Student: The target is the DUF371 domain-containing protein from Ignisphaera.

Target sequence: MFAWDRKHCLLYQLRFDNALLFQHLYKLTSLLLKAKHCAPQNSALNPALNCLTLNNSRTLLTLAVEKVEAWGHENVKASHKTTFEITRDEHLTPRGDCIIAVRASKGVADLDPTFKDLIRRESSILIIVLEAGGFRDIVIARGSEKLELSDTRRIIVRKSRYIEGATLGIEANKAARDLSRELISSLRNPSTKLVARLIAIDLNPLLGGDNSQ

Starting minibinder: MSEFDEEKLKKIEAKFEADNTLVKIEVEVDGYKLKARLYKDKDGKLRIHILLKYEDDEGINIIIFITI

Structure prediction before any mutation:
Amino acid sequence: MFAWDRKHCLLYQLRFDNALLFQHLYKLTSLLLKAKHCAPQNSALNPALNCLTLNNSRTLLTLAVEKVEAWGHENVKASHKTTFEITRDEHLTPRGDCIIAVRASKGVADLDPTFKDLIRRESSILIIVLEAGGFRDIVIARGSEKLELSDTRRIIVRKSRYIEGATLGIEANKAARDLSRELISSLRNPSTKLVARLIAIDLNPLLGGDNSQ
Amino acid sequence: MSEFDEEKLKKIEAKFEADNTLVKIEVEVDGYKLKARLYKDKDGKLRIHILLKYEDDEGINIIIFITI
């Protein structure tokens, strides 16, 4: 259960497929054991090296952010059980029950190239902060190497693993019907602005990096 | 709204320096501060903590726990 105002903590628990994570965690554990025995000045990983690694290498980029703006529409229902969508389209009928906002500033293809590169990593997670009408909701999903990010008009987030040209995130914890009803109610006003903040995190630096083939 | 607020945040932030932390990373991009760590819990199981904060006074604080 999540309730949001200013200065809130939100606790989520995610489960990952352990097959690939175990391989990466095993490598990482071995590196830390070697570092304790072979690094005379440091019994753990150097925190400064972690920071430098994240700031100075394409292969070590860990965090990317993006912003999409969109607007409400009087026909926003947001009742769809498995997806939500933000669209550049201006028209919305009540049949579009996954759409939460229209007149989006970007489709998924228009996102920043650095953000797209990061979210296409198999160990990436996506955090979406939705804000409208003084209300906020947060969605957590996964990225994937299979993301197409090719659709120029739509951004879709799904509870399933299904991917098509507009899919930005999969295995999401929330679809349209799971979003705050206060947030959705505010988005029935066409003058209400939605700000969607997209945050991509690559967990690979915690999991042992790219030593895999 | 949540009594989990600042005291629990401080306790979680302190855990990044605990002896059971195996790896940690800190990154800042566009006012977002990310702290993430891999650690062993008291049962020896591997877990990931993620703390994401937005630097503005609005106070976004997101904590994610990942079980393996």
């Amino acid at each position: 259960m999540f309730a949001w105002d200013r200065k809130h903590c939100l606790l989520y628990q995610l489960r990952f497929d352990n097959a690939l994570l175990f391989q990466h965690l095993y490598k990482l554990t071995s590196l830390l054991l070697k570092a304790k025995h072979c690094a005379p000045q440091n019994s753990a990983l150097n925190p400064a090296l972690n920071c430098l690694t994240l700031n100075n290498s394409r292969t070590l980029l860990t965090l990317a952010v993006e912003k999409v703006e969109a607007w409400g529409h009087e026909n926003v229902k947001a009742s769809h059980k498995t997806t939500f969508e933000i669209t550049r389209d201006e028209h919305l009928t009540p049949r579009g029950d996954c759409i939460i906002a229209v007149r989006a500033s970007k489709g998924v293809a228009d996102l920043d190239p650095t953000f797209k590169d990061l979210i296409r990593r198999e160990s990436s997670i996506l955090i979406i902060v939705l804000e409208a009408g003084g209300f906020r909701d947060i969605v957590i999903a996964r990225g994937s190497e299979k993301l197409e990010l090719s659709d120029t008009r739509r951004i879709i987030v799904r509870k399933s693993r299904y991917i098509e040209g507009a899919t930005l995130g999969i295995e999401a914890n929330k679809a349209a019907r799971d979003l705050s009803r206060e947030l959705i109610s505010s988005l029935r006003n066409p003058s209400t602005k939605l700000v969607a903040r997209l945050i991509a995190i690559d967990l690979n630096p915690l999991l042992g990096g790219d030593n895999s083939q | 709204m949540s009594e989990f607020d600042e005291e629990k945040l401080k306790k979680i932030e302190a855990k990044f320096e605990a002896d059971n932390t195996l790896v940690k990373i800190e990154v800042e991009v566009d006012g977002y501060k990310l702290k993430a760590r891999l650690y062993k819990d008291k049962d020896g199981k591997l877990r990931i903590h993620i703390l994401l904060k937005y630097e503005d006074d609005e106070g976004i604080n997101i904590i994610i726990f990942i079980t393996i």

All structures and binding outcomes here are predicted, not measured.

Does L22->Y/Y54->Q make the binder stick better to the target?

Tutor: No, predicted binding gets worse. In the binder's first strand, L22 only grazes target L32, while Y22 rests against target L33. In the third strand, Y54 brushes target R197, while Q54 hydrogen-bonds to target R136. The binder also sits differently, so these new contacts may belong to a poorer overall fit. The starting design remains the current lead.

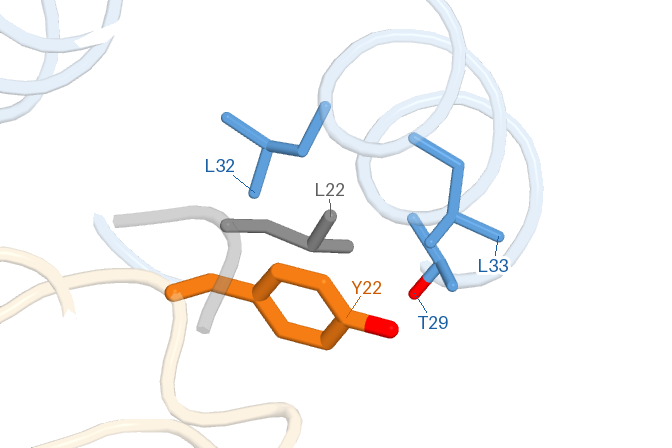
L22->Y near target T29, L32 and L33, with the old binder laid onto the new pose, the old side chain gray, the new one orange and target residues blue. Dashes in these pictures mark polar contacts in a single prediction; only those that persist from model to model count as bonds in the text.

Student: Is V29->F/I62->R bad news for binding?

Tutor: Yes, very bad news in the prediction. Binder V29, in the first strand, touches target L63, and I62, in the fourth, lies against target I127 and I138. The mutant has no reliable bound structure. A charge among those isoleucines is probably costly, though the bulky phenylalanine could also contribute.

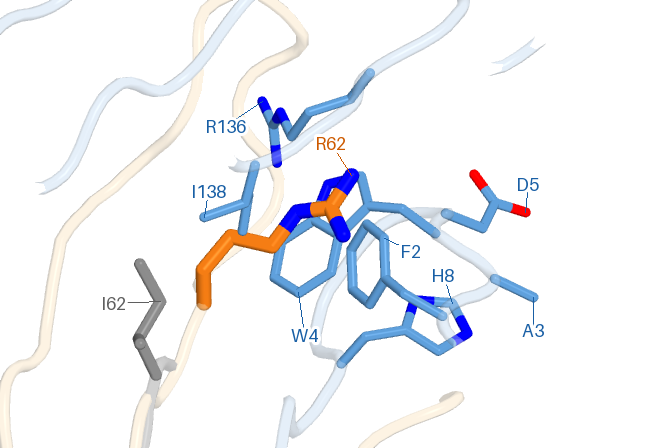
I62->R overlaid on the earlier pose, near target H8, R136 and I138.

Student: Is the L22->W/I60->W mutant stronger or weaker than the current lead?

Tutor: Much weaker, as modelled. Binder L22 has little contact to lose, but I60, in the fourth strand, leans on target R136. Tryptophan may be too large at either site. The mutant cannot be placed with confidence, and neither change can be singled out.

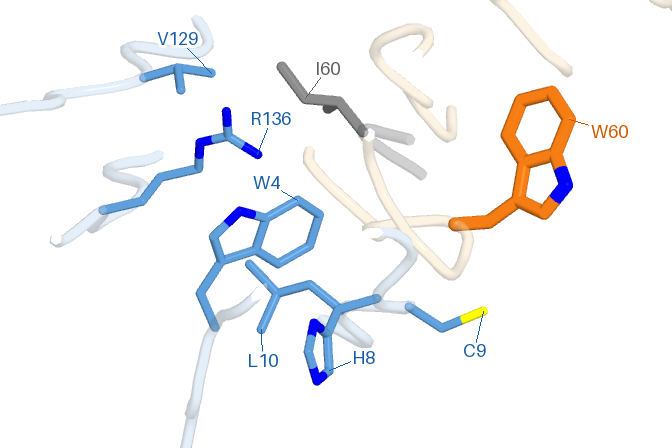
I60->W overlaid on the earlier pose, near target H8, L10, V129 and R136.

Student: Gain, loss or no change from I66->N?

Tutor: A large predicted loss. Binder I66 meets target F16 from the fourth strand, which pairs with a target strand through backbone hydrogen bonds. With asparagine, no convincing complex emerges. Its polar amide is a poor partner for a greasy surface, and it favors strands less than isoleucine does, so both packing and pairing may suffer.

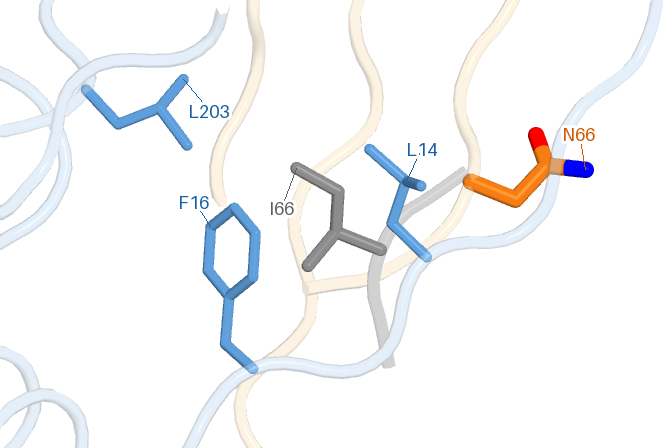
I66->N overlaid on the earlier pose, with target L14, F16 and L203.

Student: Any binding penalty from Y32->S?

Tutor: Yes, a heavy computed penalty. Y32, in the binder's second strand, covers target V65 and I199. Serine keeps a hydroxyl but lacks the ring, and the mutant's placement becomes uncertain. The likely lesson is that this hydrophobic patch needs a broad side chain.

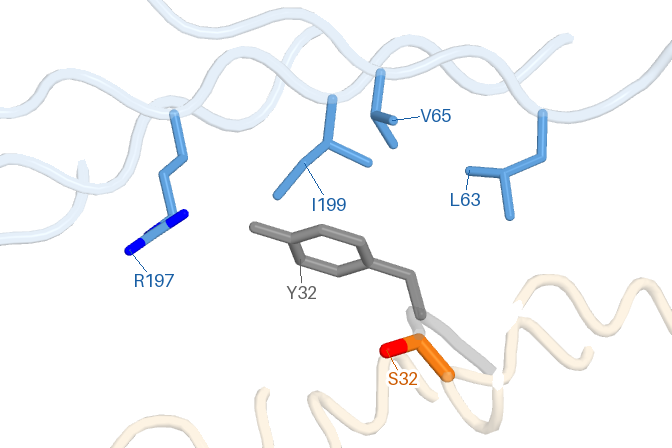
Y32->S overlaid on the earlier pose, with target L63, V65, R197 and I199.

Student: Is binding gained or reduced with E26->R/L52->P?

Tutor: Sharply reduced, by prediction. Binder E26 only skims target L54, whereas L52, in the third strand, presses on target I199. There is no trustworthy pose to inspect. Proline is the likelier culprit because it lacks the backbone NH used in sheet pairing, but the charge reversal is not tested separately.

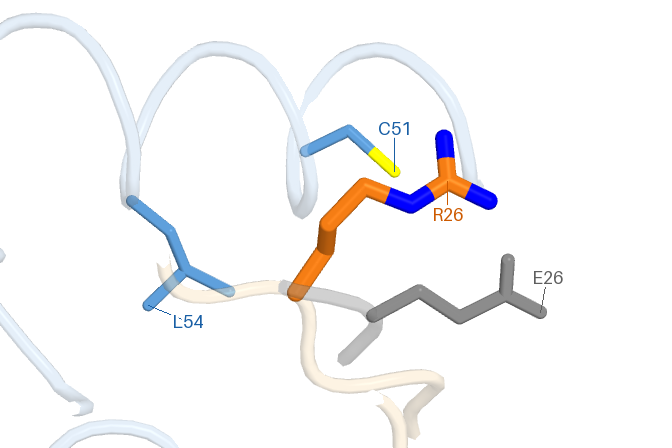
E26->R overlaid on the earlier pose, beside target C51 and L54.

Student: Does L38->M make the binder stick better?

Tutor: No, predicted binding stays roughly where it was. At this second-strand position, leucine and methionine both contact target L28. One medium-sized hydrophobic side chain apparently serves as well as the other, and the change is not kept.

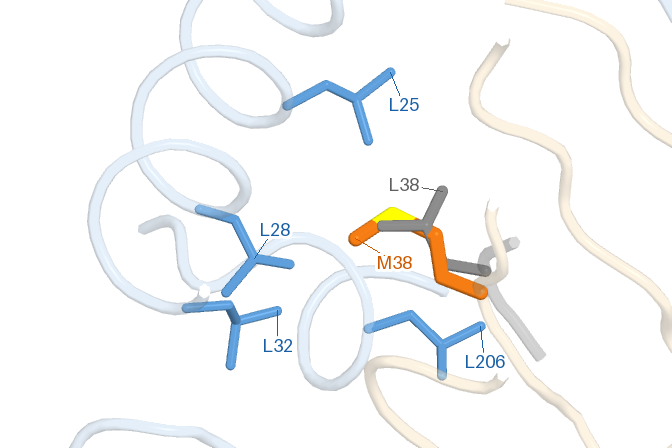
L38->M with target L25, L28, L32 and L206.

Student: Is R37->A bad news for binding?

Tutor: Yes, binding is expected to weaken. Arginine and alanine alike, in the binder's second strand, hardly reach target L206. The pose shifts, bringing binder F4, K8 and L9 against target R6, L11 and W4, respectively. These contacts do not explain the loss, and the starting design is still the current lead.

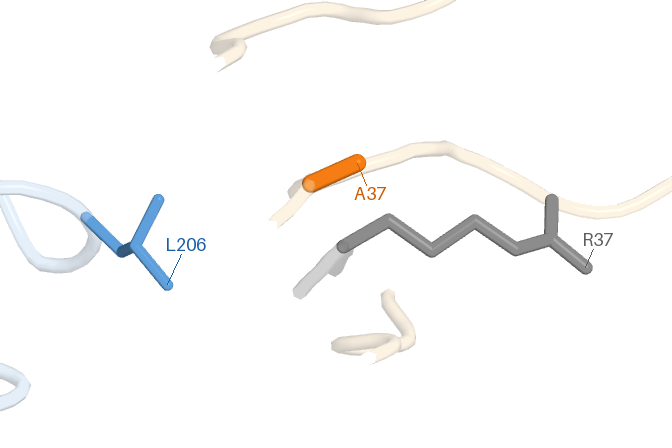
R37->A beside target L206.

Student: Is the K24->R/I64->L mutant stronger or weaker than the current lead?

Tutor: Much stronger in the prediction, and it becomes the current lead. In the binder's first strand, K24 grazes target N50, while R24 lies against target L49. In the fourth, I64 contacts target L14, I127 and I140, while L64 keeps L14 and trades the others for Y12 and L203.

The pose adjusts too. Binder I50 gains target I201, binder I60 gains target I138, and binder I62 swaps target I138 for L10. Leucine branches farther from the backbone than isoleucine, which might help the sheet settle, but either change could be responsible.

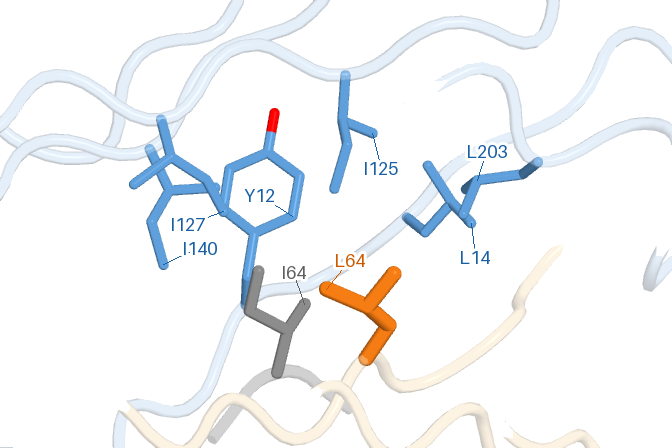
I64->L among target Y12, L14, I127, I140 and L203.

Student: Gain, loss or no change from V23->F/L64->I?

Tutor: Essentially no change in computed binding. Binder V23, in the first strand, touches target L206, and F23 adds target L31 and L52. Returning to I64 keeps target Y12 and L14 but drops L203. Binder V27 and I68 also pick up target T59 and F22, respectively. The changes may cancel, or both may matter little, so this does not prove that L64 drove the earlier gain. Neither is kept.

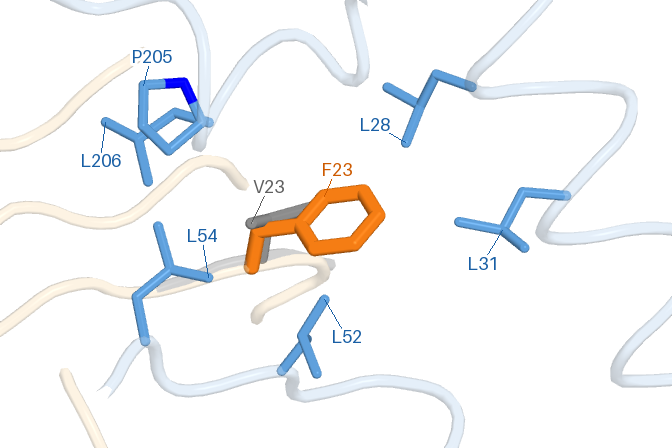
V23->F with target L31, L52 and L206.

Student: Any binding penalty from Y32->F/I62->L?

Tutor: Yes, a large predicted penalty. Binder F32 still covers target V65 and I199, though without the hydroxyl. L62 retains target L10 and I127 but loses I140. As the pose shifts, binder I63 leaves target L11, binder L64 leaves target L14, and binder I60 moves from target I138 to V129. The fourth strand may depend on isoleucine's exact shape, although the missing hydroxyl could matter as well.

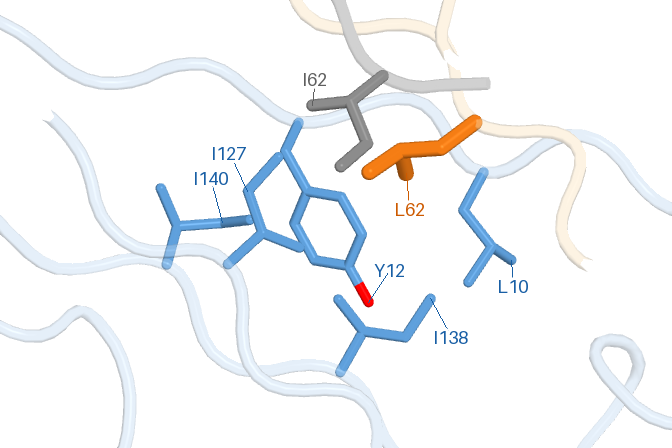
I62->L among target L10, Y12, I127, I138 and I140.

Student: Is binding gained or reduced with I25->F/V27->A?

Tutor: Gained, as modelled, and both changes join the current lead. Binder I25 contacts target L206, while F25 spans T62, P205 and L206. Binder V27 contacts target T62 and L63, while A27 keeps only L63. Elsewhere, binder V29 gains target V65 and binder L64 loses target L203.

Residues two apart in a strand point the same way, so the small alanine may make room for the ring beside it. Only the pair is tested, so the credit goes to the pair.

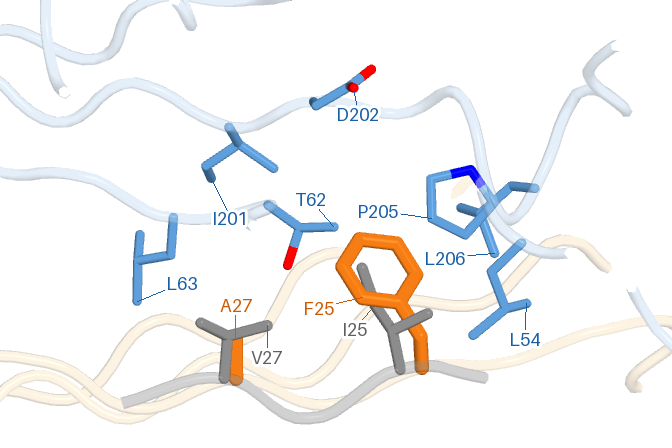
I25->F/V27->A with target T62, L63, P205 and L206.

Student: Does L46->E make the binder stick better?

Tutor: Yes, predicted binding improves, making this the current lead. In the previous lead, third-strand L46 has no consistent target contact, and E46 only brushes target F22, so direct contacts do not explain the gain.

The pose shifts and the binder's N-terminus engages: M1 meets target Y12, S2 forms a backbone hydrogen bond with target L11, and F4 rests on target C9. Meanwhile binder D30, I48 and I60 release target V65, L203 and I138, respectively. The benefit may come indirectly from that rearrangement.

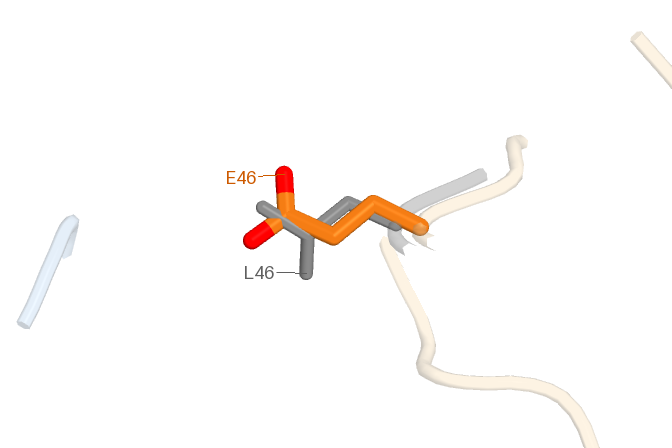
L46->E with the old binder laid onto the new pose and no target residue near enough to draw.

Student: Is K8->H bad news for binding?

Tutor: Yes, the expected loss is large. K8, in the binder's helix, lies against target L11, whereas histidine finds no lasting contact. The pose shifts, binder S2 and I12 also lose target L11, and binder M1 loses target Y12. New contacts from binder D30, I62 and L64 evidently do not compensate. Lysine's long, flexible hydrocarbon stem may help hold the whole N-terminal region against the target strand.

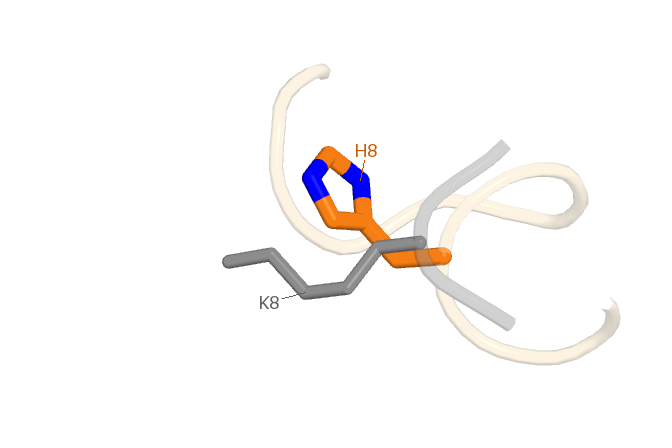
K8->H with the old binder laid onto the new pose and no target residue within drawing range.

Student: Is the A27->L/E28->R mutant stronger or weaker than the current lead?

Tutor: Far weaker, by prediction. Binder A27 sits against target L63, which E28 scarcely reaches, and the mutant has no dependable pose. Leucine might crowd binder F25, which fits the idea that the ring needs a small neighbor, but reversing the charge at position 28 could also hurt.

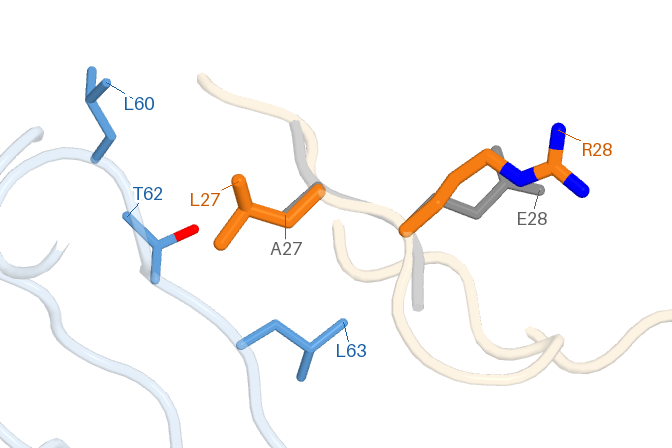
A27->L/E28->R overlaid on the earlier pose, with target L60, T62 and L63.

Student: Gain, loss or no change from A18->D/L64->I?

Tutor: A large computed loss. Binder A18 lies in a loop without a regular target contact, and L64 now rests on target Y12. Where the mutant sits is unclear. Isoleucine is tolerated at 64 in earlier designs, so either aspartate disturbs the binder's loop or the current lead has become less accepting of isoleucine; the contacts cannot settle it.

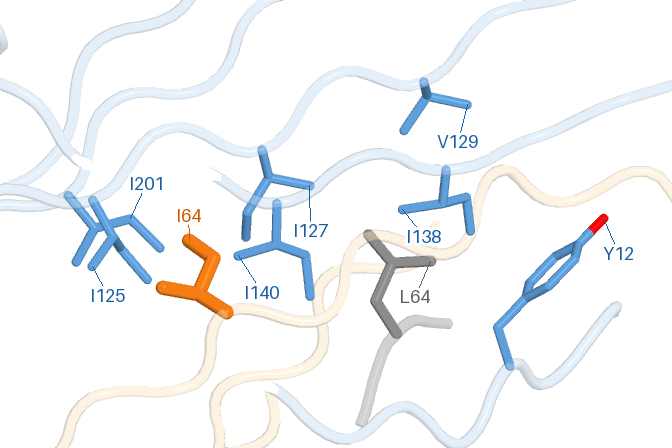
L64->I overlaid on the earlier pose, near target Y12, I127 and I140.

Student: Any binding penalty from F25->V/I60->T?

Tutor: Yes, a severe one is predicted. Binder F25 spans target T62, P205 and L206, and I60 contacts target H8 and L10. No reliable complex is found for the mutant. Valine has less reach than the ring, and threonine is smaller and more polar than isoleucine, so two separate patches may loosen together. Neither change is kept.

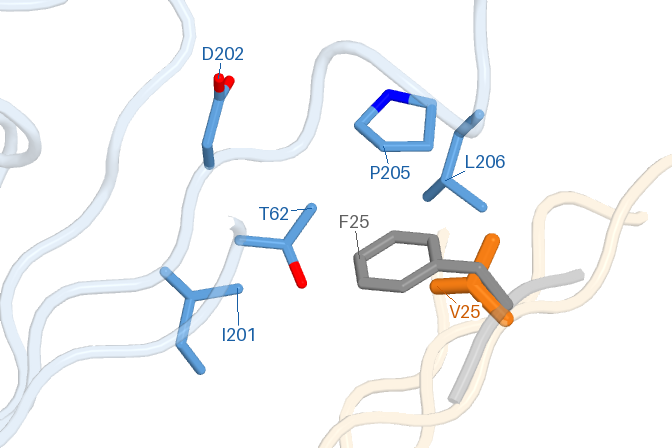
F25->V overlaid on the earlier pose, near target T62, P205 and L206.

Student: Which design is best overall?

Tutor: The one carrying K24->R/I25->F/V27->A/L46->E/I64->L, which is predicted to bind far better than the start.

Its sequence: MSEFDEEKLKKIEAKFEADNTLVRFEAEVDGYKLKARLYKDKDGKERIHILLKYEDDEGINIILFITI

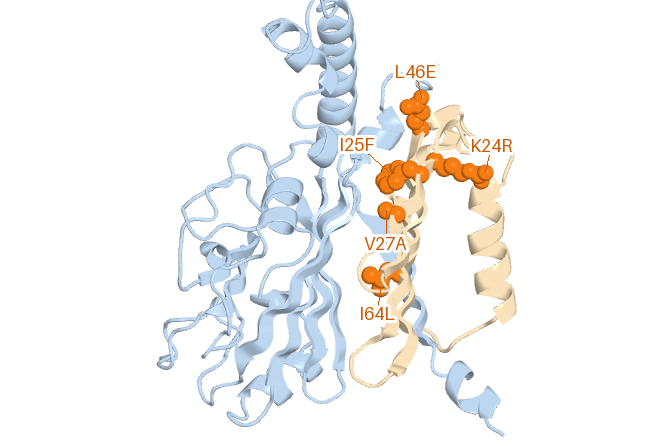
The final complex, with the target pale blue, the binder pale orange and side chains that differ from the start as orange spheres.

Student: What does this target want from a binder?

Tutor: The predictions favor a strand that pairs with the target's backbone from H8 to F16 and presents aliphatic side chains. Binder I60, I62, L64 and I66 together cover target L10, Y12, L14, I127 and I140. Polar asparagine at 66 is harmful by itself, and mutants carrying tryptophan or threonine at 60, or arginine or even leucine at 62, all fare badly, though each has a second change.

Across the sheet, they favor aromatic F25 beside small A27, facing target T62, L63, P205 and L206, and a tyrosine at 32 over target V65 and I199. They also prefer lysine to histidine at binder position 8, against target L11, and glutamate to leucine at 46, on the fringe of the interface. Binder R24 and L64 are favored as a pair.

They argue against proline in a strand, polar groups in the hydrophobic face and, more tentatively, bulk beside F25. Extra contacts alone do not ensure better predicted binding, so judge each change by how the whole binder sits.